Mutating a nanobody against an ArnR1-like winged helix-turn-helix protein

The target was an ArnR1-like winged helix-turn-helix domain-containing protein from Nitrososphaerota, or possibly one domain of it: MKYRSRSEIVRSILEAANAGQGASRTRLMYKSYLAYNQLKEYLGTLQENGLIDYEVGMRCYRITEKGIRLLELQNKMEEIAPINYVNKNS

The starting binder was a nanobody (VHH): QLQLVESGGGLVQAGGSMRLSCAASGFSDIVYAGWHRQAPGKQRELVAKIWLGWTYYDDSVKGRFTISRDNTKNTVYLQMNSLKVEDTAVYYCAAVDLADPDLPYYWGQGTQVTVSS

Co-folded model of the target and the binder:
């Protein structure tokens, strides 16, 4: 079994948080296949980068507009991004 | 206007060290920064990257190169130690700013690193 990349794990978390009104911690653990301590590290990083917000009243995590843009970027990064985009410093 | 400017390249003897710098003007929310290199007759290859604070290194440079970022100077560094002749290449800085709605990859002009034996 191959190790999942950090990008794959981040994608799973953000996609789960993009569904409906967001995702509870338990649902994020389930969708990402992470133990709580592992998920806590990822959520900290994602919150620091403004990719996900915690809604205290609803007890759920929601993806932000930046998070949606990151999902779009991940496809570009995984597809060998340098060749397919304009070089603005040429 | 977003711009990347590399510096620090030059000639160095095998076994030596060199630090490359990439000043990222106008960037406000860098989520990806990386160093790529292109040797003559070869395709450009990823050397090292920082993505959301996590680092990655190509196997050929692990243990010898270190990528870092100084957010107060908006600058990305590549510290290269134990340099080998095969590290000779033009080194390019790349970055993505999430504040830019089009999410284009920006590239520097490149800086030459030449390792002599």
């Amino acid at each position: 079994m191959k190790y999942r990349s950090r990008s794959e794990i981040v994608r799973s978390i953000l996609e789960a948080a993009n569904a409906g009104q967001g995702a509870s911690r338990t649902r994020l653990m389930y969708k990402s296949y992470l133990a709580y301590n592992q998920l806590k590290e990822y959520l900290g990083t994602l919150q620091e980068n403004g990719l996900i917000d915690y809604e205290v009243g609803m007890r759920c995590y929601r993806i932000t507009e930046k998070g949606i843009r990151l999902l779009e970027l991940q496809n570009k990064m995984e597809e060998i991004a340098p060749i397919n985009y304009v070089n603005k410093n040429s | 206007q977003l711009q990347l400017v590399e510096s620090g390249g030059g000639l160095v003897q095998a076994g030596g060290s060199m630090r490359l710098s990439c000043a990222a003007s106008g960037f406000s929310d860098i989520v990806y920064a990386g160093w790529h290199r292109q040797a003559p007759g070869k395709q450009r290859e990823l050397v090292a990257k920082i993505w959301l604070g996590w680092t990655y290194y190509d196997d050929s440079v692990k243990g010898r190169f270190t990528i870092s970022r100084d957010n107060t100077k908006n600058t990305v560094y590549l510290q290269m130690n134990s340099l080998k002749v095969e590290d000779t290449a033009v080194y390019y800085c790349a970055a993505v700013d999430l504040a830019d709605p089009d999410l284009p990859y920006y590239w520097g002009q490149g800086t030459q690193v030449t390792v002599s034996s």

The site was largely helical. Target Arg6, Ser7, Val10, Tyr42, Thr45, Asn49, Leu51 and Gln74 received the binder's CDR2 residues Trp51, Leu52 and Trp54. Target Arg69, Leu70, Leu73, Met77, Ala81 and Tyr85 met CDR3 residues Val96, Leu98, Leu103 and Tyr105, while target Lys66 formed a salt bridge with Asp29 of CDR1. Numbering is sequential along each chain and follows no antibody scheme.

All structures and changes in binding described here were computed, not measured. Each step applied mutations to the running best, initially the starting design.

Step 1. Tyr32His + Tyr105Arg left predicted binding essentially unchanged. In CDR1, His32 reached target Met77, whereas the tyrosine had lacked a steady partner. In CDR3, Tyr105 had rested against target Met77, Ala81 and Tyr85, but arginine only grazed Met77. The gain may have offset the loss, or neither contact mattered much. The starting design was retained.

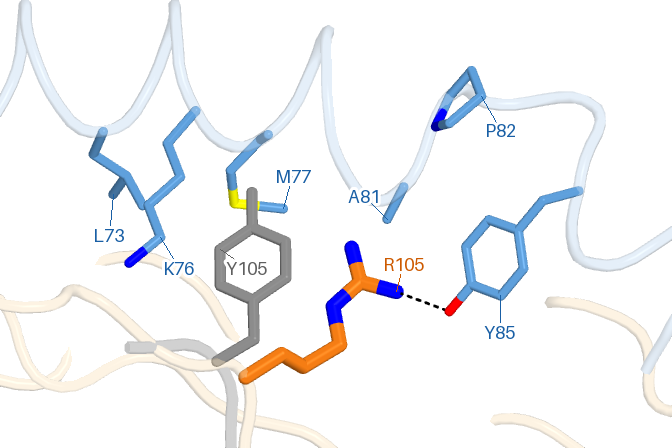
Tyr105Arg near target Met77, Ala81 and Tyr85, with the old side chain gray, the new one orange and target residues blue. Throughout, dashed lines are the polar contacts of just the one model drawn; some don't hold up in repeat predictions, and the text doesn't count them.

Step 2. With Trp51Tyr + Leu52Thr, predicted affinity decreased sharply. Binder Trp51 had contacted target Arg6, Ser7, Val10 and Gln74, and Leu52 had lain against target Asn49 and Leu51. The variant could not be placed reliably. Both mutations reduced the nonpolar surface of CDR2, a plausible cause, although their effects could not be separated.

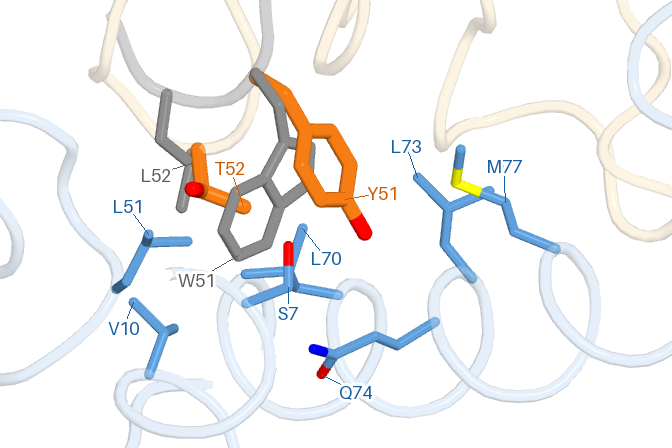
Trp51Tyr + Leu52Thr among target Ser7, Val10, Leu51 and Gln74.

Step 3. Leu52His + Tyr105Met ranked far worse and gave no dependable structure of the complex. Histidine put a polar ring where leucine had met target Asn49 and Leu51, and methionine replaced the aromatic ring beside target Met77 and Tyr85. Since binder position 105 had accepted arginine in step 1, suspicion fell mainly on position 52.

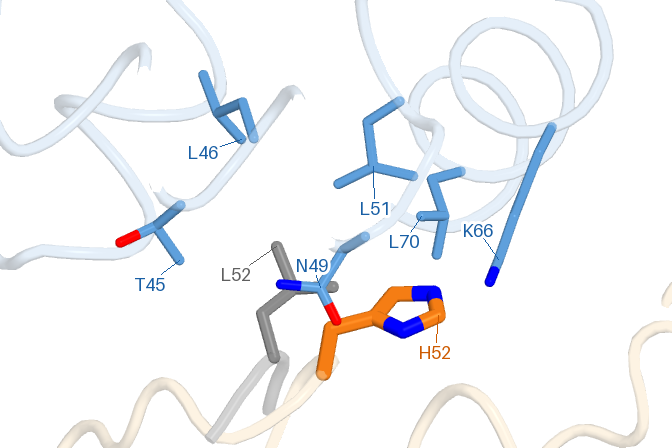
Leu52His beside target Leu46, Asn49, Leu51 and Leu70.

Step 4. Leu52Thr + Trp54Asp + Leu98Trp made the nanobody much less likely to bind, by the model. Binder Trp54 had covered target Arg6, Val10, Tyr42 and Thr45, a surface that a small, charged aspartate could hardly span. Leu52 was lost again, and a bulky ring replaced Leu98 beside target Arg69 and Leu70. With no trustworthy pose, the damage could not be apportioned.

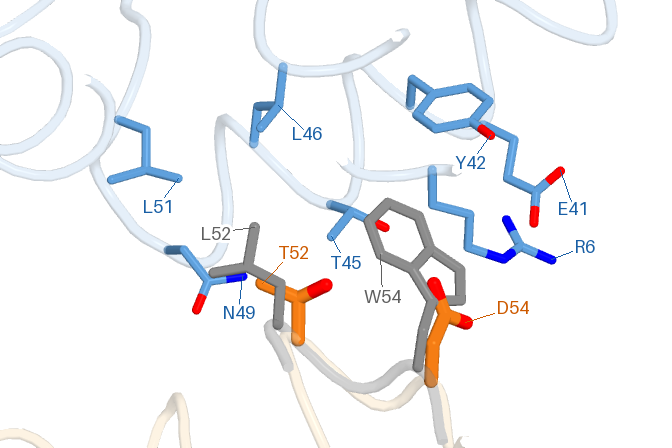
Trp54Asp + Leu52Thr, laid onto the earlier design's pose, with target Arg6, Tyr42, Thr45 and Asn49.

Step 5. Trp51Phe + Leu98Tyr was predicted to weaken binding, and the binder's placement became uncertain. Phenylalanine offered less surface than tryptophan to target Ser7, Val10 and Gln74, and its ring had no hydrogen-bond donor. Tyrosine needed more room than leucine beside target Arg69 and Leu70. Either change could have been responsible.

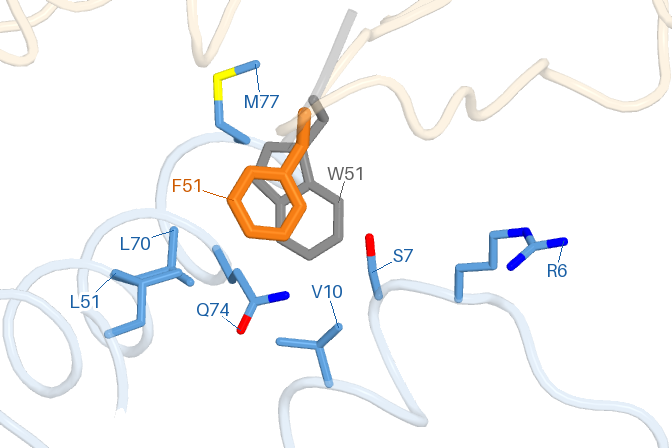
Trp51Phe with target Arg6, Ser7, Val10 and Gln74.

Step 6. After Leu52Ile + Trp54Leu, predicted binding was greatly reduced, and no reliable pose emerged. Both CDR2 positions remained hydrophobic, but isoleucine branches closer to the backbone than leucine, and leucine lacks the broad face that tryptophan had presented to target Arg6 and Tyr42. This part of the site appeared to require shape as well as hydrophobicity.

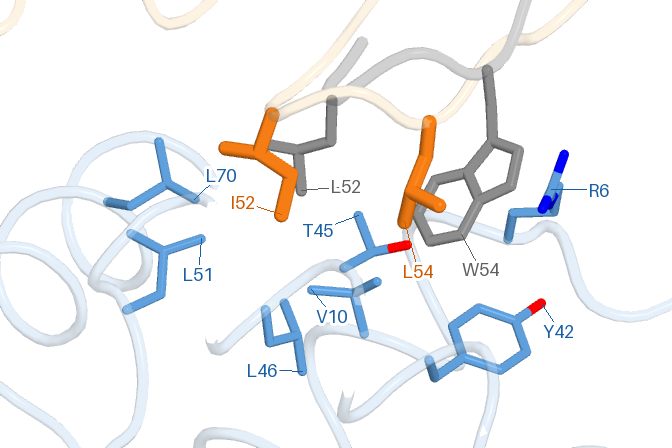
Leu52Ile + Trp54Leu near target Arg6, Val10, Tyr42 and Leu51.

Step 7. Val31Leu + Leu98Tyr + Leu103Tyr decreased predicted affinity. In a shifted pose, Leu31 met target Lys66, Tyr98 hydrogen-bonded to the backbone of target Lys66 and Leu70, and Tyr103 lay against target Leu73, Lys76 and Met77. Further hydrogen bonds appeared elsewhere, but binder Tyr105 lost target Met77 and Tyr85. The larger side chains may have made their new contacts at the expense of the overall fit.

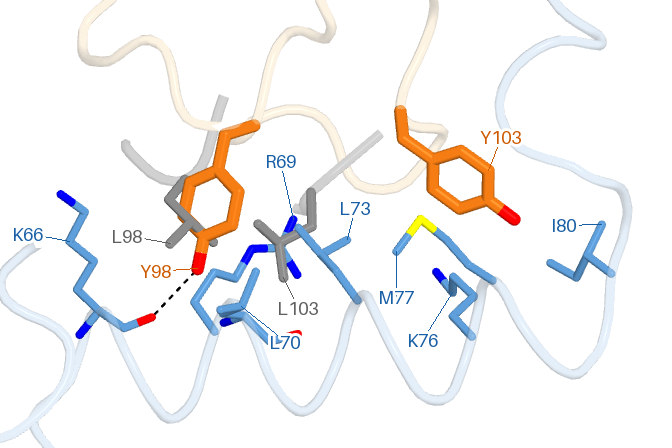
Leu98Tyr + Leu103Tyr along target Lys66, Arg69, Leu70, Leu73 and Lys76.

Step 8. Val31Ile + Trp54Phe + Tyr105Glu ranked worse than the running best. The binder moved, bringing Ile31 against target Asn49. Phe54 kept target Arg6 and Tyr42 but lost the tryptophan's contacts with Val10 and Thr45, and Glu105 found no steady partner. Reduced coverage by the smaller ring was one possible cause, though it was not tested alone.

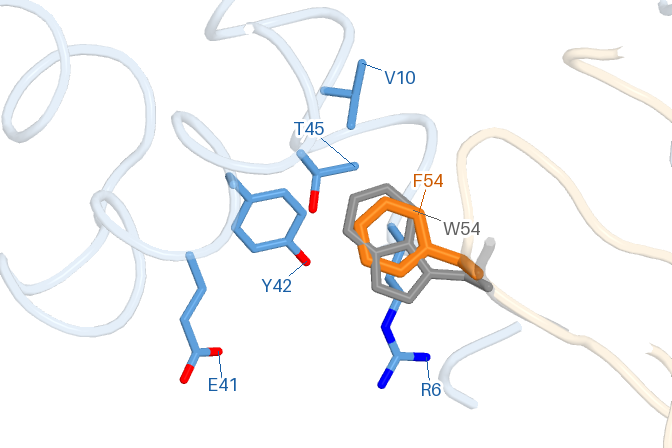
Trp54Phe with target Arg6, Val10, Tyr42 and Thr45.

Step 9. Tyr32Trp + Leu98Asn + Tyr105Asp made no appreciable difference to predicted affinity. As the pose shifted, Asp105 lost the tyrosine's contacts, but binder Trp32 took up target Tyr85 and binder Leu103 took up Met77, perhaps in compensation. Asn98 stayed against target Arg69 and Leu70 and hydrogen-bonded to the backbone of Lys66 and Leu70. The starting design remained the running best.

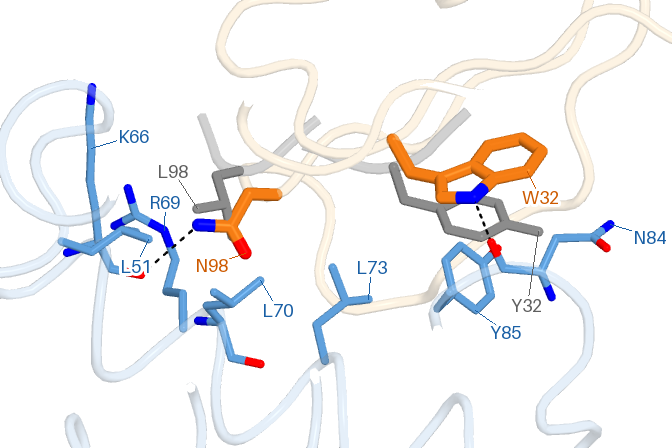
Leu98Asn + Tyr32Trp near target Lys66, Arg69, Leu70 and Tyr85.

Step 10. With Tyr56Asn + Tyr105Pro, predicted binding was improved. Position 56 in CDR2 had no steady target contact before or after, and Pro105 kept only target Tyr85, giving up Met77 and Ala81. The contacts therefore did not explain the gain. The pose shifted, and proline may have favored a useful CDR3 conformation by restricting the backbone. Both mutations were carried forward.

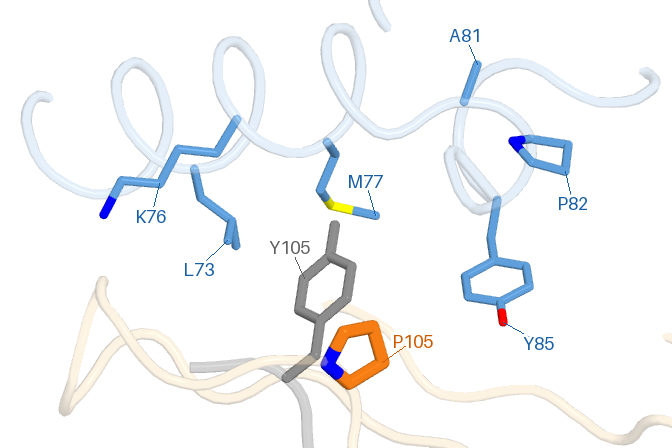
Tyr105Pro beside target Met77, Ala81 and Tyr85.

Step 11. Leu98Phe + Ala99Val + Pro105Gly was predicted to weaken binding severely. In an altered pose, Phe98 added target Leu73 to the leucine's contacts with Lys66, Arg69 and Leu70, while Val99, like alanine, only brushed Arg69. Gly105 lost target Tyr85. These modest changes hardly accounted for so large a loss; extra flexibility from glycine or crowding by the larger residues may have contributed.

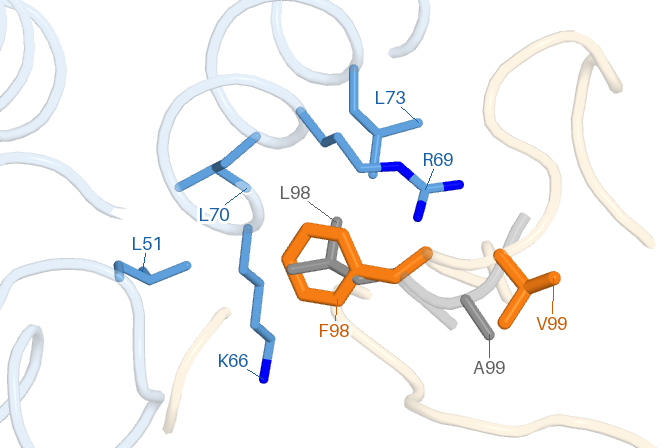
Leu98Phe + Ala99Val with target Lys66, Arg69, Leu70 and Leu73.

Step 12. Trp51Tyr + Asn56Tyr + Val96Phe increased predicted affinity and became the running best. Binder Val96 had touched only target Leu73, whereas phenylalanine also reached Lys76, Met77 and Ile80, a largely nonpolar helix face suited to an aromatic ring. Tyr51 lay against target Ser7 and Met77 and hydrogen-bonded to Gln74, while the restored Tyr56 only grazed target Asn84. Binder Tyr32 also gained target Ile80, and framework Leu46 gained target Ala81. No single mutation could be credited, but the acceptance of Tyr51 suggested that Leu52Thr had been the greater liability in step 2.

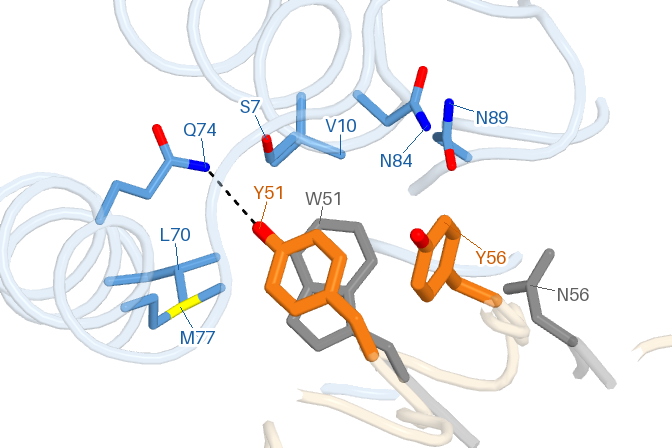
Trp51Tyr + Asn56Tyr among target Ser7, Gln74, Met77 and Asn84.

Step 13. Phe96Val + Pro105Ala left the nanobody less likely to bind, by the model. Valine gave up the ring's contacts from target Leu73 to Ile80, retaining only a faint touch on Met77. Ala105 met target Ile80 more lightly than proline had, and framework Leu46 and Trp107 lost target Ala81 and Ile80, respectively. This whole edge of the interface seemed to loosen.

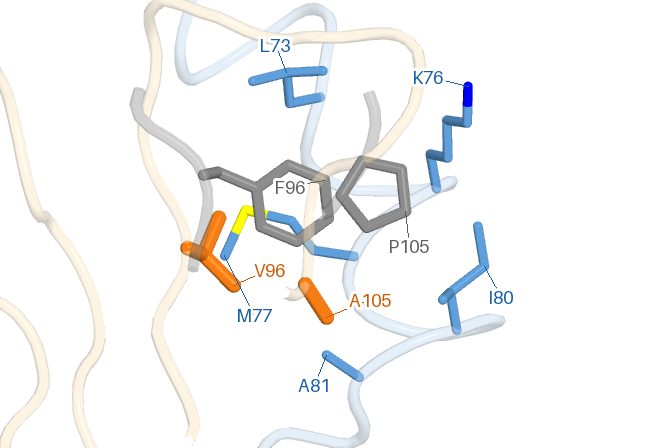
Phe96Val + Pro105Ala along target Leu73, Lys76, Met77 and Ile80.

Step 14. For Asp29Tyr + Leu52Trp, predicted affinity fell steeply, and the complex could not be modelled with confidence. Tyrosine removed the charge that had paired with target Lys66, and tryptophan may have been too large for the leucine's place beside target Asn49 and Leu51. The value of the salt bridge alone remained unknown.

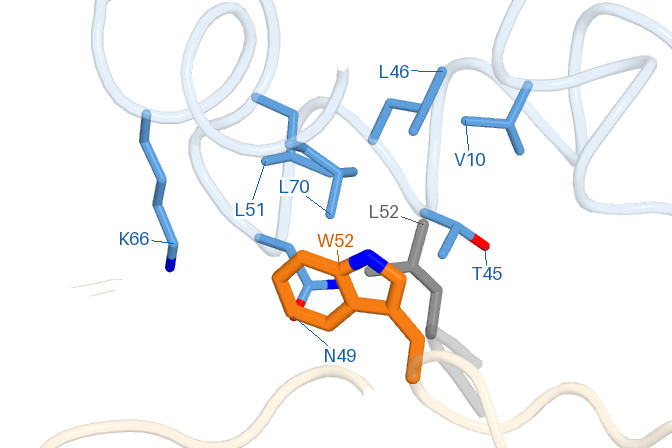
Leu52Trp near target Asn49, Leu51, Lys66 and Leu70.

Step 15. Tyr51Phe + Phe96Val reduced predicted binding. Lacking the hydroxyl, Phe51 made no hydrogen bond to target Gln74 and sat against Ser7 and Val10, while Val96 reached only target Leu73. The pose moved, and binder Tyr32 lost target Met77 and Ile80. Because Phe96Val had also featured in step 13, the result supported a role for that ring without establishing the hydroxyl's worth.

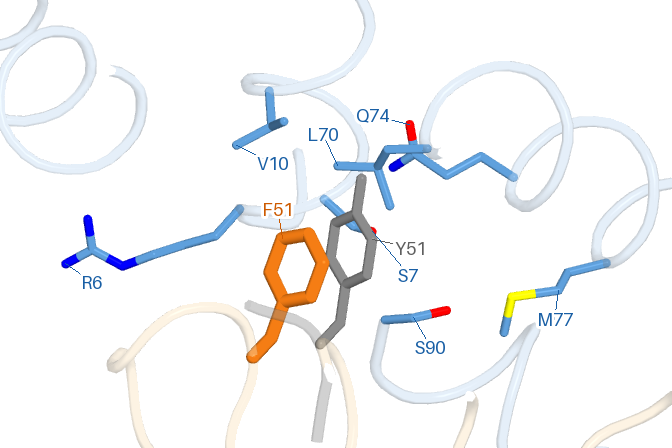
Tyr51Phe with target Ser7, Val10, Gln74 and Met77.

Step 16. Leu52Trp + Leu98Ile + Leu103Tyr ranked far worse, with no credible pose. In the running best, Leu98 had spanned target Lys66, Arg69, Leu70 and Leu73, and Leu103 had met target Glu72, Leu73 and Lys76. Reshaping them may have disturbed CDR3, but Leu52Trp, shared with step 14, was the recurring suspect.

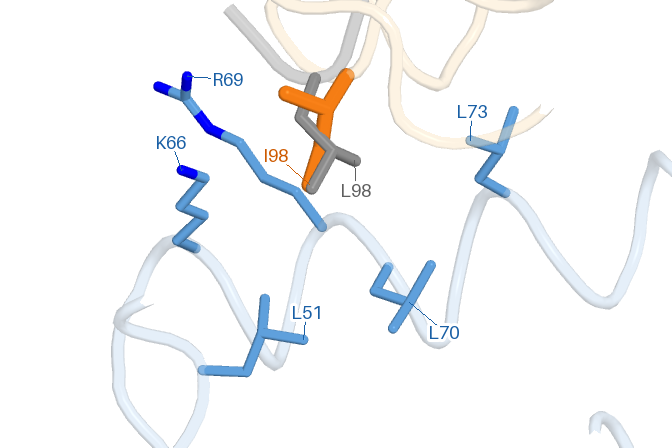
Leu98Ile beside target Lys66, Arg69, Leu70 and Leu73.

Step 17. Asp102Ser + Pro105Ala was predicted to strengthen binding, and both mutations were kept. Ser102 preserved the hydrogen bond to target Lys76, which came from the binder's backbone, and Ala105 rested on target Ile80 as proline had. The gains lay elsewhere: binder Pro101 met target Arg69 and Glu72, and Tyr51 met target Arg6. CDR3 may have settled more closely against the helix. The acceptance of Ala105 also pointed to Phe96Val as the likelier cause of the loss in step 13.

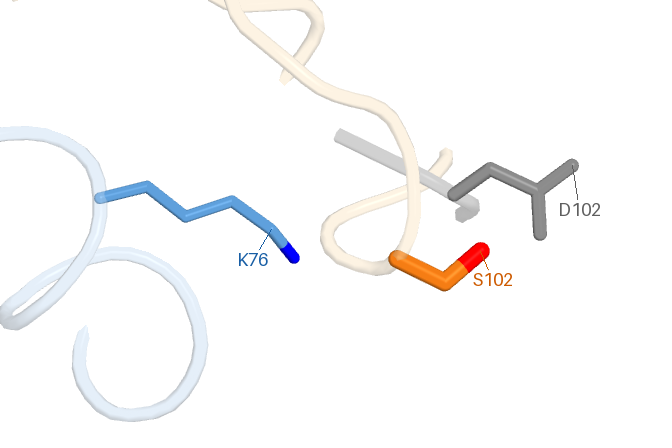
Asp102Ser with target Lys76.

Step 18. Tyr51Ser + Pro101Phe made binding much less likely, by the model, and left the pose unresolved. Serine was presumably too short to replace a tyrosine that had contacted target Arg6, Ser7, Val10, Leu70 and Met77 while hydrogen-bonding to Gln74. Binder Pro101 had fitted against target Arg69, Glu72 and Leu73, with a backbone hydrogen bond to Lys76, and phenylalanine may have distorted that part of CDR3.

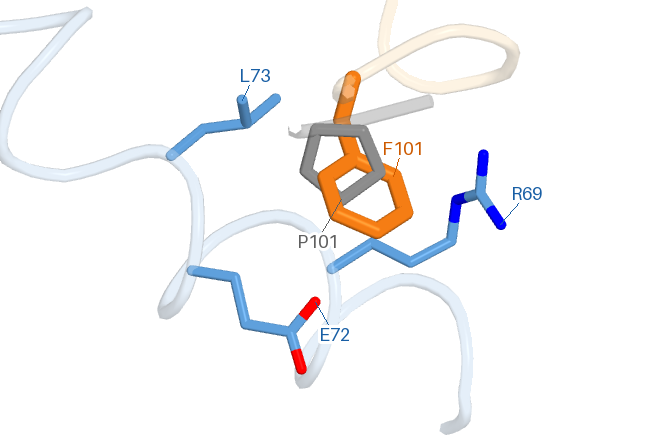
Pro101Phe near target Arg69, Glu72 and Leu73.

Step 19. With Tyr32Glu + Phe96Ile, predicted affinity decreased. Both aromatic residues had covered target Met77 and Ile80; in the shifted pose, Glu32 met target Tyr85 instead and Ile96 kept only Leu73. Binder Trp54 gained a hydrogen bond to target Glu41, but this apparently did not repay the lost nonpolar contact. Neither mutation was kept.

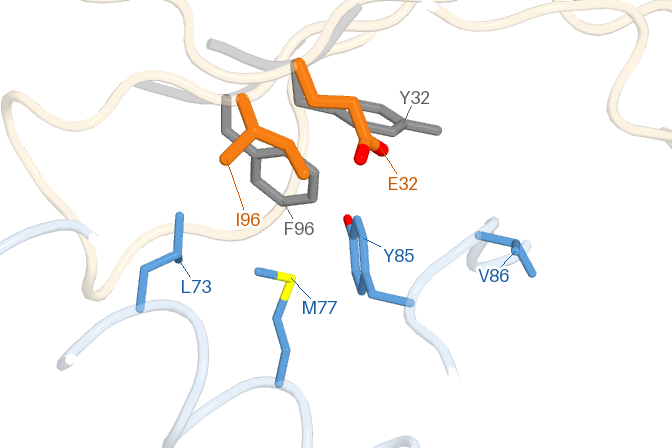
Phe96Ile + Tyr32Glu, with the old binder laid onto the new pose, near target Leu73, Met77 and Tyr85.

The best design overall came from step 17 and differed from the start by Trp51Tyr + Val96Phe + Asp102Ser + Tyr105Ala. It ranked far better than the start in predicted binding, and its interface was modelled with moderate confidence.

Its sequence was: QLQLVESGGGLVQAGGSMRLSCAASGFSDIVYAGWHRQAPGKQRELVAKIYLGWTYYDDSVKGRFTISRDNTKNTVYLQMNSLKVEDTAVYYCAAFDLADPSLPAYWGQGTQVTVSS

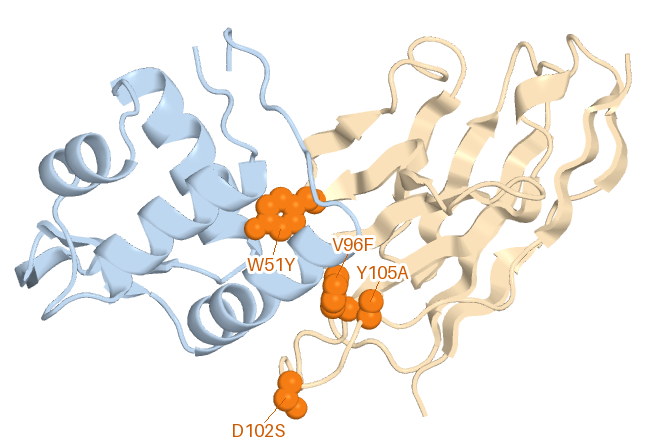
The final complex, with the target pale blue, the binder pale orange and the side chains that differ from the start as orange spheres.

Against this target, the predictions favored a closely fitted, hydrophobic CDR2. Binder position 51 suited a large aromatic residue, in the best design a tyrosine hydrogen-bonded to target Gln74. Position 52 suited leucine against target Asn49 and Leu51, and position 54 tryptophan across target Arg6, Val10, Tyr42 and Thr45. Every variant lacking Leu52 ranked far worse, and every variant lacking Trp54 lost ground, although neither residue was ever changed alone.

Along target Lys66 to Ile80, the predictions favored a binder with phenylalanine at 96, joined by Tyr32 over target Met77 and Ile80. Binder Leu98 and Pro101 covered target Arg69 and Leu73, the Ser102 backbone bonded to target Lys76, and Asp29 paired with target Lys66. Position 105 was more tolerant, with compact proline or alanine in the improved designs. Changes to avoid, on the evidence of combined mutations, were replacing Leu52, shrinking Trp54 or Phe96, and introducing serine or phenylalanine at 51, aromatic bulk at 98, 101 or 103, or glycine at 105. Extra hydrogen bonds did not improve predicted binding when established nonpolar contacts were lost with them.